Mutating a minibinder against mouse C-type lectin domain family 4 member K

The target is the C-type lectin domain of mouse C-type lectin domain family 4 member K. The binding site comprises an aromatic-rich loop and strand at the start of the domain, together with nearby helices and loops that carry several positive charges.

Target sequence: FSGNFYYFSRTPKTWYSAEQFCISRKAHLTSVSSESEQKFLYKAADGIPHWIGLTKAGSEGDWYWVDQTSFNKEQSRRFWIPGEPNNAGNNEHCANIRVSALKCWNDGPCDNTFLFICK

Starting binder, 92 residues: QGFGLSREIPERIIRLLQRMVNAPGEVSPRPIRRRVQRFLNRNGNPEVRVRIRVFEEEDDPEAEIHVILILPDGDVWIFPQRAPKGRVDRRQ

Predicted complex (target, then binder):
Amino acid sequence: FSGNFYYFSRTPKTWYSAEQFCISRKAHLTSVSSESEQKFLYKAADGIPHWIGLTKAGSEGDWYWVDQTSFNKEQSRRFWIPGEPNNAGNNEHCANIRVSALKCWNDGPCDNTFLFICK
Amino acid sequence: QGFGLSREIPERIIRLLQRMVNAPGEVSPRPIRRRVQRFLNRNGNPEVRVRIRVFEEEDDPEAEIHVILILPDGDVWIFPQRAPKGRVDRRQ
């Protein structure tokens, strides 16, 4: 994560609109590859929900990073808020950083509008 | 509103910061802020504000340094850097 730069938006967007914005700048919604990167991101988000690049296809699909970084479900368990992902209403297919803690990911409807982070 | 900077500017800032952090001696916020601001001014971005924040944790031998660019529209770029705690001066 050292040697990267991160864009933090001031304008909220849906998950897909946020990813399209990042792509237009030759970037993606951010992945998280280490505990150090997770800590940096949740501190910078400062308790305000931000979309990250984690998504899945449908209720039964696997989570994946939109930037094609390999997703390890077992190693990533430590980053979800307890009880998440819960797929409430079978419509929560995108992840956001929601709180300032190591366990900070929440799944939510991709049509929600949040701030977002490009890498 | 999009990125306020061309993509090459952040990449050049990364290289500048790596040179500053890897150089021998003390790493401190005020010289970093001045150097990055001078770079931005010379490259047509005098309206970008630069702030530095330093984070240290008891069980981490390194300090985490955030070089924060605040664009005129309020968007923020952050460049995280790490250096040994003994080299980092937190004074601003």

In the starting model, the binder's third strand pairs with the target's strand through backbone hydrogen bonds, from binder Val76 to target Phe8 and from binder Ile78 to target Tyr6. The binder's first helix lies against target Phe5. Every structure and every effect on binding described here is computed, not measured. Each design is made from the baseline, the best design up to that point, and is compared with it.

1. What does Q1K, at the binder's amino terminus, do to binding? Result: Binding is predicted to stay about the same, and the baseline is kept. Neither glutamine nor lysine makes lasting contact with the target from this loop, so the added charge appears to have no partner.

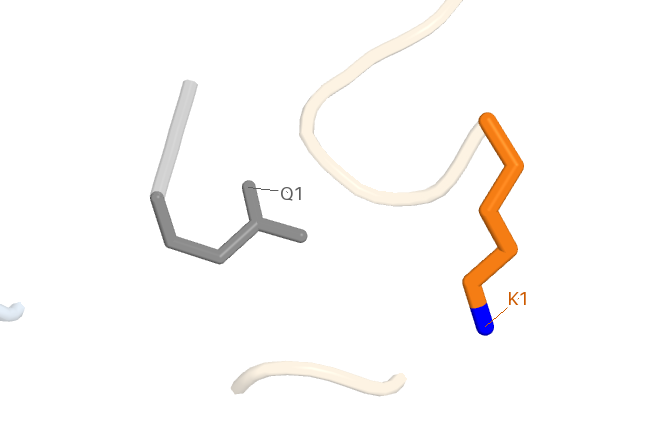
Q1K, with the old binder laid onto the new pose, the old side chain gray and the new one orange; target residues, blue in other close-ups, are too distant to be drawn. Here and below, any dashes link polar atoms that lie close in one sampled model; the description keeps to bonds found in a majority of the models.

2. How does P10I, in the binder's first helix, fare? Result: It is predicted to impair binding, so Pro10 stays. Both side chains rest against target Phe5. Binder Arg7 gains a hydrogen bond to the backbone of target Lys26, but binder Ile14 loses contact with target Asn4, and binder Trp77 with target Tyr6. Isoleucine, which branches close to the backbone, may unsettle the surrounding packing.

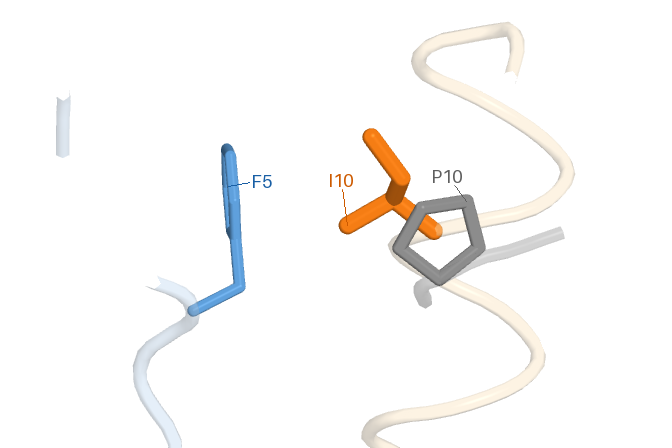
P10I, shown with target Phe5.

3. What follows from R82T in the third strand? Result: A large improvement in binding is predicted, and this design becomes the baseline. Arg82 lies against target Phe1, whereas the shorter threonine only grazes it. Elsewhere, binder Glu64 gains a salt bridge with target Lys43, and binder Arg7 a hydrogen bond to the backbone of target Lys26. Removing a long, positive side chain may let the binder settle better against a site that is itself rich in positive charge.

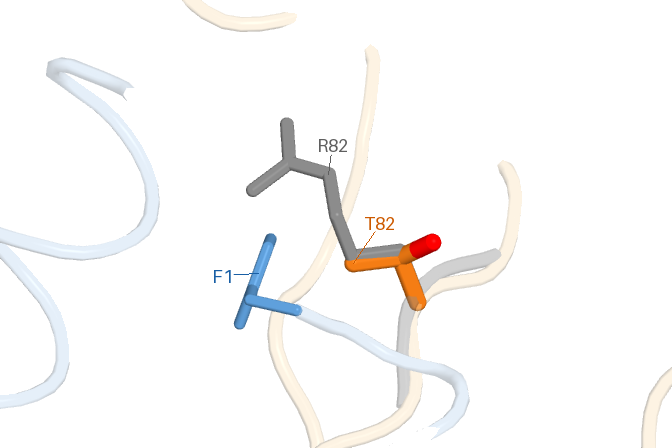
R82T, shown with target Phe1.

4. What happens when I14L in the first helix is combined with I78V in the third strand? Result: Predicted binding is essentially unchanged, and neither mutation is kept. Leu14 covers target Gly3, Asn4 and Phe5 as isoleucine does. Val78 retains the backbone bond to target Tyr6 and the packing against Phe8 and Phe40. These conservative exchanges seem to preserve the fit, and added contacts elsewhere, such as binder Glu11 with target Phe5, bring no net gain.

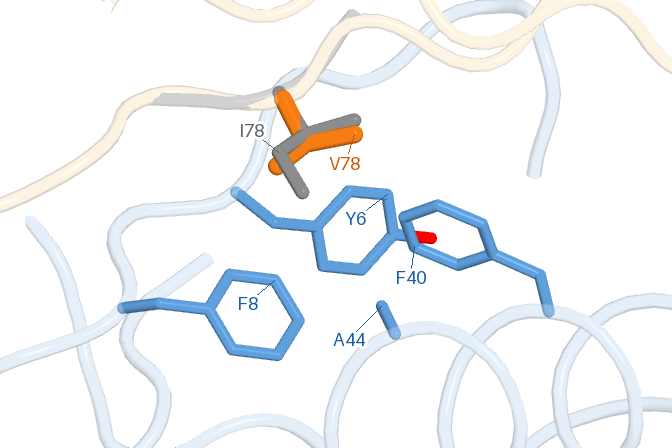
I78V among target Tyr6, Phe8, Phe40 and Ala44.

5. How does binding respond to I78F, which puts an aromatic ring on the third strand? Result: The mutation is predicted to impair binding severely, and Ile78 stays. Phenylalanine keeps the contacts with target Tyr6, Phe8 and Phe40 and also reaches Ala44, while binder Arg7 loses its hydrogen bond to target Lys26. The ring is probably too bulky for the space between the target's strand and helix. Touching more residues need not mean fitting better.

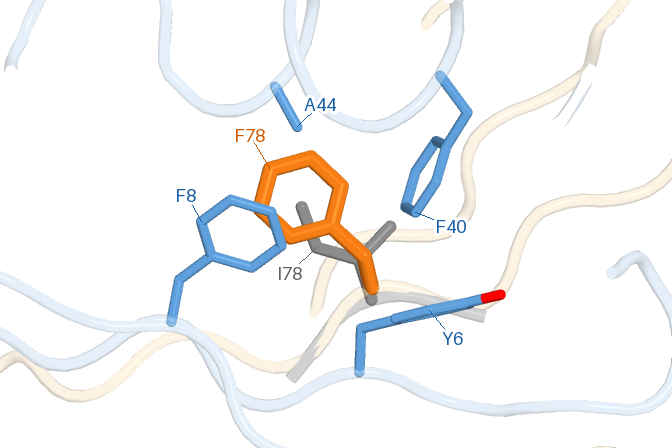
I78F among target Tyr6, Phe8, Phe40 and Ala44.

6. What is the joint effect of I14N in the first helix and D75A in the third strand? Result: The pair is predicted to improve binding, and both mutations enter the baseline. Asn14 stays against target Phe5 and trades isoleucine's packing on Gly3 and Asn4 for a hydrogen bond to the Gly3 backbone. Ala75 gives up aspartate's hydrogen bond to target Tyr7 but still touches that residue, and now Ser9 as well. Elsewhere, binder Glu11 and Glu64 gain packing, although Glu64 loses its salt bridge and Arg7 its contact with target Phe5 and bond to Lys26. An amide may suit the target's loop backbone, or a small neutral group the surface by Tyr7, but the two contributions cannot be separated.

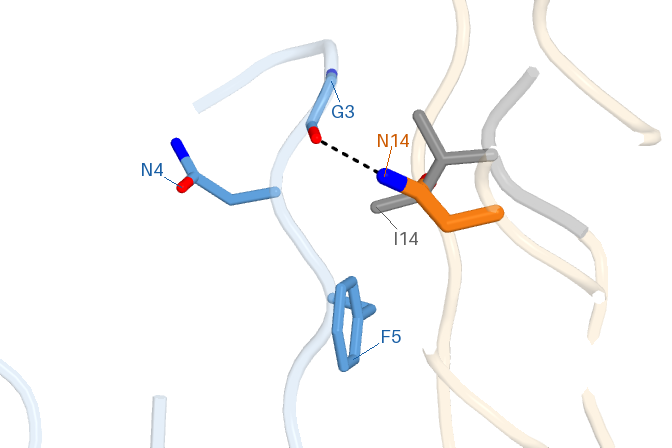
I14N beside target Gly3, Asn4 and Phe5.

7. What does I78Y do in the third strand of this baseline? Result: Binding is predicted to be impaired, so isoleucine remains. Like phenylalanine, tyrosine keeps the existing contacts at this position and extends to target Ala44. Binder Thr82 gains contact with target Ser2, but binder Val76 no longer packs against target Phe8. This again suggests that a ring at position 78 crowds the paired strands.

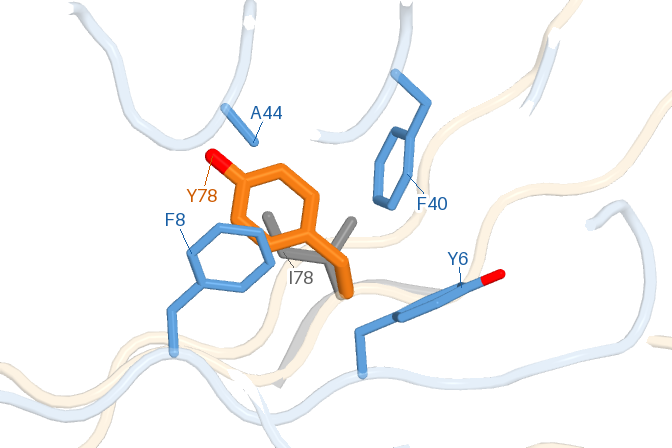
I78Y among target Tyr6, Phe8, Phe40 and Ala44.

8. How does a design with both A75S and F79M in the third strand compare? Result: Together they are predicted to impair binding greatly, and both are dropped. Ser75 keeps alanine's contacts and adds a hydrogen bond to target Tyr7, while Met79 takes the place of phenylalanine against target Phe5. The contacts alone do not explain the loss. A flexible chain may replace ring-to-ring packing poorly, or a hydroxyl may be costly to bury, but neither mutation is tested alone.

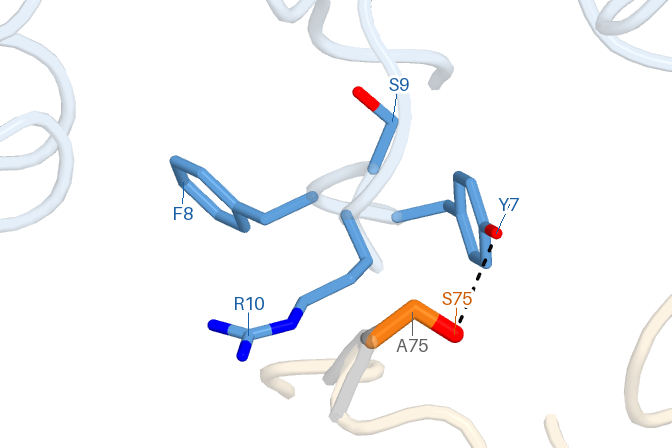
A75S beside target Tyr7, Phe8, Ser9 and Arg10.

9. Does S6E, in the loop before the first helix, alter binding? Result: No appreciable change is predicted, and Ser6 is retained. Neither residue holds a steady contact with the target. A negative charge seems to offer little here without a positive partner that it can consistently reach.

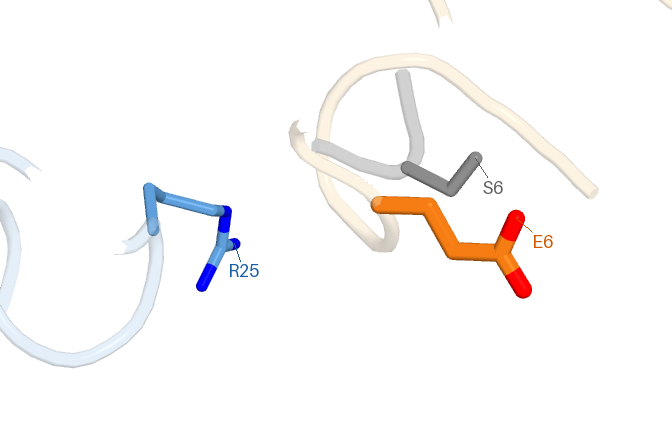
S6E, shown with target Arg25.

10. What comes of P80Q in the third strand? Result: The prediction is impaired binding, so Pro80 stays. Proline nestles against target Phe1, Tyr6 and Phe40 and makes a backbone hydrogen bond with Gly3. Glutamine adds a backbone bond with target Asn4 but loses Tyr6. Proline's compact, nonpolar ring probably suits this aromatic cluster better than a flexible, polar side chain does.

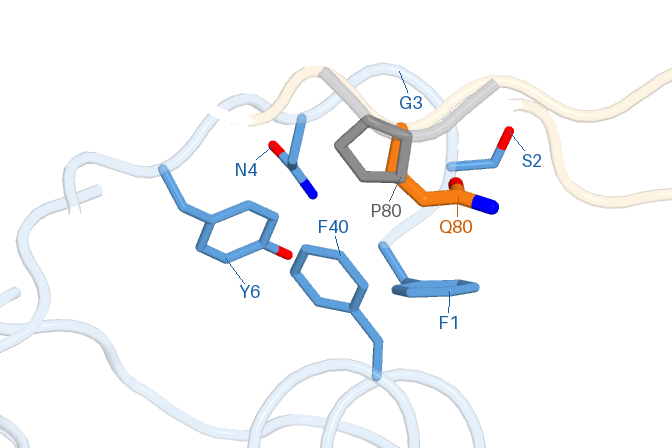
P80Q with target Phe1, Ser2, Gly3, Asn4, Tyr6 and Phe40.

11. How does P10L, in the first helix, fare? Result: Leucine is predicted to improve binding and joins the baseline. Like proline, it rests on target Phe5. Binder Arg7 regains both its packing on Phe5 and its hydrogen bond to the backbone of target Lys26, while binder Pro80 and Thr82 lose backbone bonds to target Gly3 and Ser2. Isoleucine in design 2 also brings the Arg7 bond, so that bond alone cannot be the explanation. Leucine branches farther from the backbone and may fit the helix better, though the two are tested on different baselines.

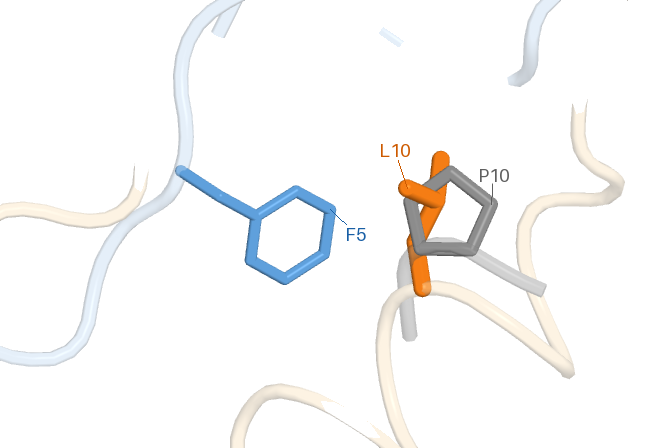
P10L, shown with target Phe5.

12. What is the effect of F3Y in the amino-terminal loop? Result: It is predicted to leave binding much as it is, and the baseline keeps Phe3. Either ring lies against target Arg25. Tyr3 adds a hydrogen bond to that residue through its backbone, but the bond brings no evident benefit.

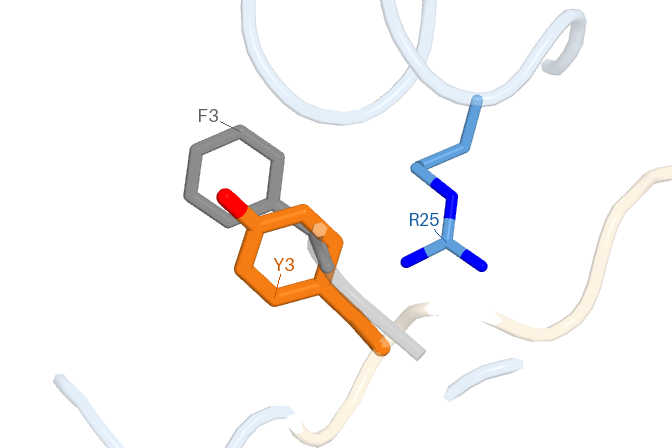
F3Y, shown with target Arg25.

13. What does L5E do in the same loop? Result: Predicted binding holds level, so Leu5 stays. Leucine's backbone hydrogen bond to target Arg25 gives way to packing and a salt bridge between glutamate and that arginine. This may be an even trade, since water competes strongly for charged groups at a protein's surface.

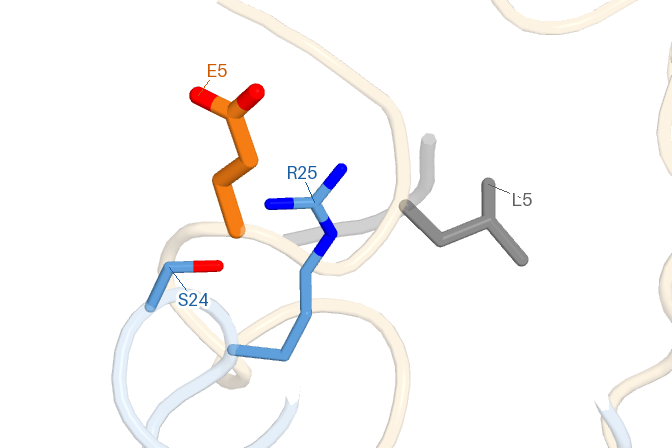
L5E with target Ser24 and Arg25, the old binder laid onto the new pose.

14. How does binding respond to A75F in the third strand? Result: A large impairment is predicted, and Ala75 is kept. Alanine fits against target Tyr7 and Ser9, whereas phenylalanine contacts Tyr7 and Arg10. Binder Val76 loses its packing on target Phe8, and binder Arg7 its packing on target Lys26. The ring may wedge the paired strands out of their best fit, and gains elsewhere, including binder Glu64's salt bridge with target Lys43, do not compensate.

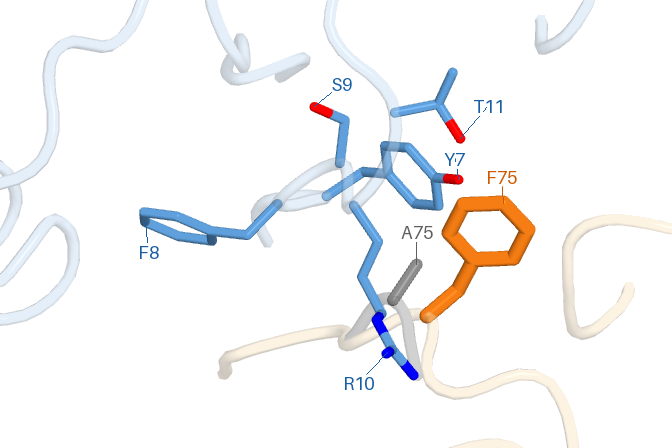
A75F beside target Tyr7, Phe8, Ser9, Arg10 and Thr11.

15. What follows from T82S in the third strand? Result: Binding is predicted to be about equal, and Thr82 remains. Threonine only brushes target Phe1 and Ser2, and serine just Ser2. Binder Arg7 loses its hydrogen bond to target Lys26 at no clear cost. Taken with design 3, this suggests that being small and uncharged matters more here than any particular contact.

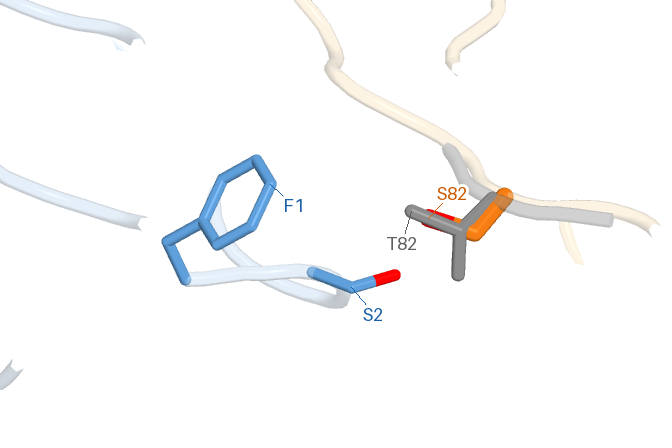
T82S beside target Phe1 and Ser2.

16. What happens when Q18R in the first helix accompanies E57D in a loop? Result: The pair makes little difference to predicted binding and is not carried forward. Residue 18 scarcely reaches target Gly3 in either form. Glu57 forms salt bridges with target Lys39 and Lys43, while the shorter aspartate holds only Lys39. The second bridge may be dispensable, unless Arg18 offsets its loss.

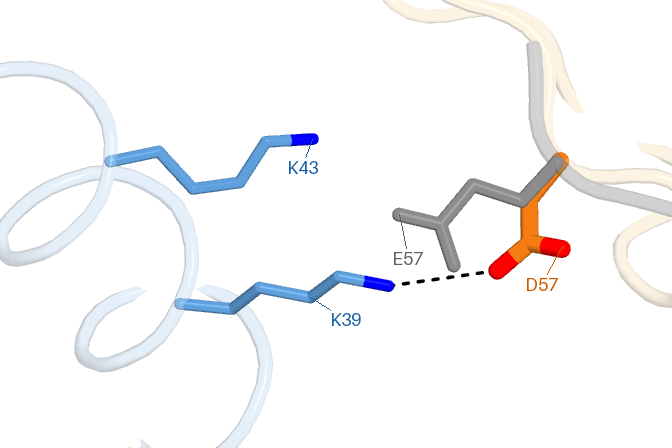
E57D, shown with target Lys39 and Lys43.

17. What is the joint effect of R7D in the first helix and L71R in the second strand? Result: They are predicted to impair binding sharply, and the baseline stands. The binder adopts a different pose. Arg7 lies against target Phe5 and Lys26 and hydrogen-bonds to the Lys26 backbone, whereas the short Asp7 makes no lasting contact. Residue 71 exchanges a glancing contact with target Tyr7 for one with Arg10, bringing two positive charges near each other. Lost packing, repulsion or both could be responsible.

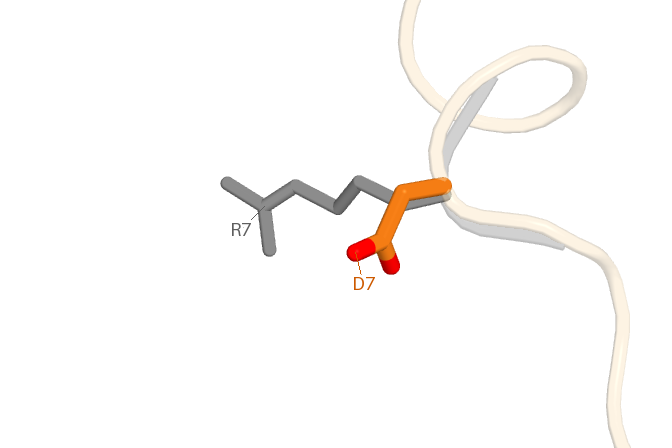
R7D, with the old binder laid onto the new pose and no target residue near enough to be drawn.

The best design overall is design 11, which carries P10L, I14N, D75A and R82T. It is predicted to bind far better than the starting binder, and its interface is modelled with confidence.

Final sequence: QGFGLSREILERINRLLQRMVNAPGEVSPRPIRRRVQRFLNRNGNPEVRVRIRVFEEEDDPEAEIHVILILPDGAVWIFPQTAPKGRVDRRQ

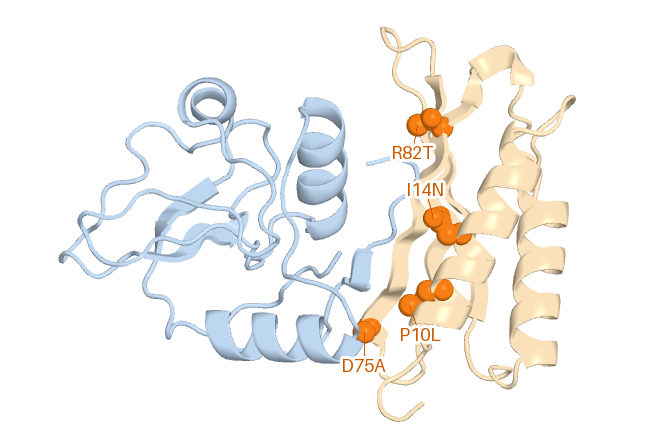
The whole final complex, with the target pale blue, the binder pale orange and the side chains that differ from the start as orange spheres.

What does this target want from a binder? The predictions favor a strand that pairs with target Tyr6 and Phe8 and carries nonpolar side chains of closely matched size. Binder position 78 suits isoleucine or valine against target Phe8 and Phe40, and position 80 suits proline among target Phe1, Tyr6 and Phe40. Binder Trp77, never varied, and Phe79, changed only as part of a pair, supply aromatic packing on target Phe5. Small residues flank this stretch in the best design: alanine at 75 and threonine at 82, where serine does about as well.

On the first helix, the predictions favor leucine at 10 against target Phe5, asparagine at 14 by the target Gly3 backbone when combined with Ala75, and probably the retention of Arg7. Binder Glu57 pairs with the target's lysines, and the amino-terminal loop tolerates each mutation tried without gaining from any.

The predictions argue against aromatic rings at binder positions 75 and 78, glutamine at 80, arginine at 82 and isoleucine at 10, as well as A75S with F79M and R7D with L71R. Across these designs, the fit of side chains along the paired strands is a better guide to predicted binding than an extra hydrogen bond or salt bridge.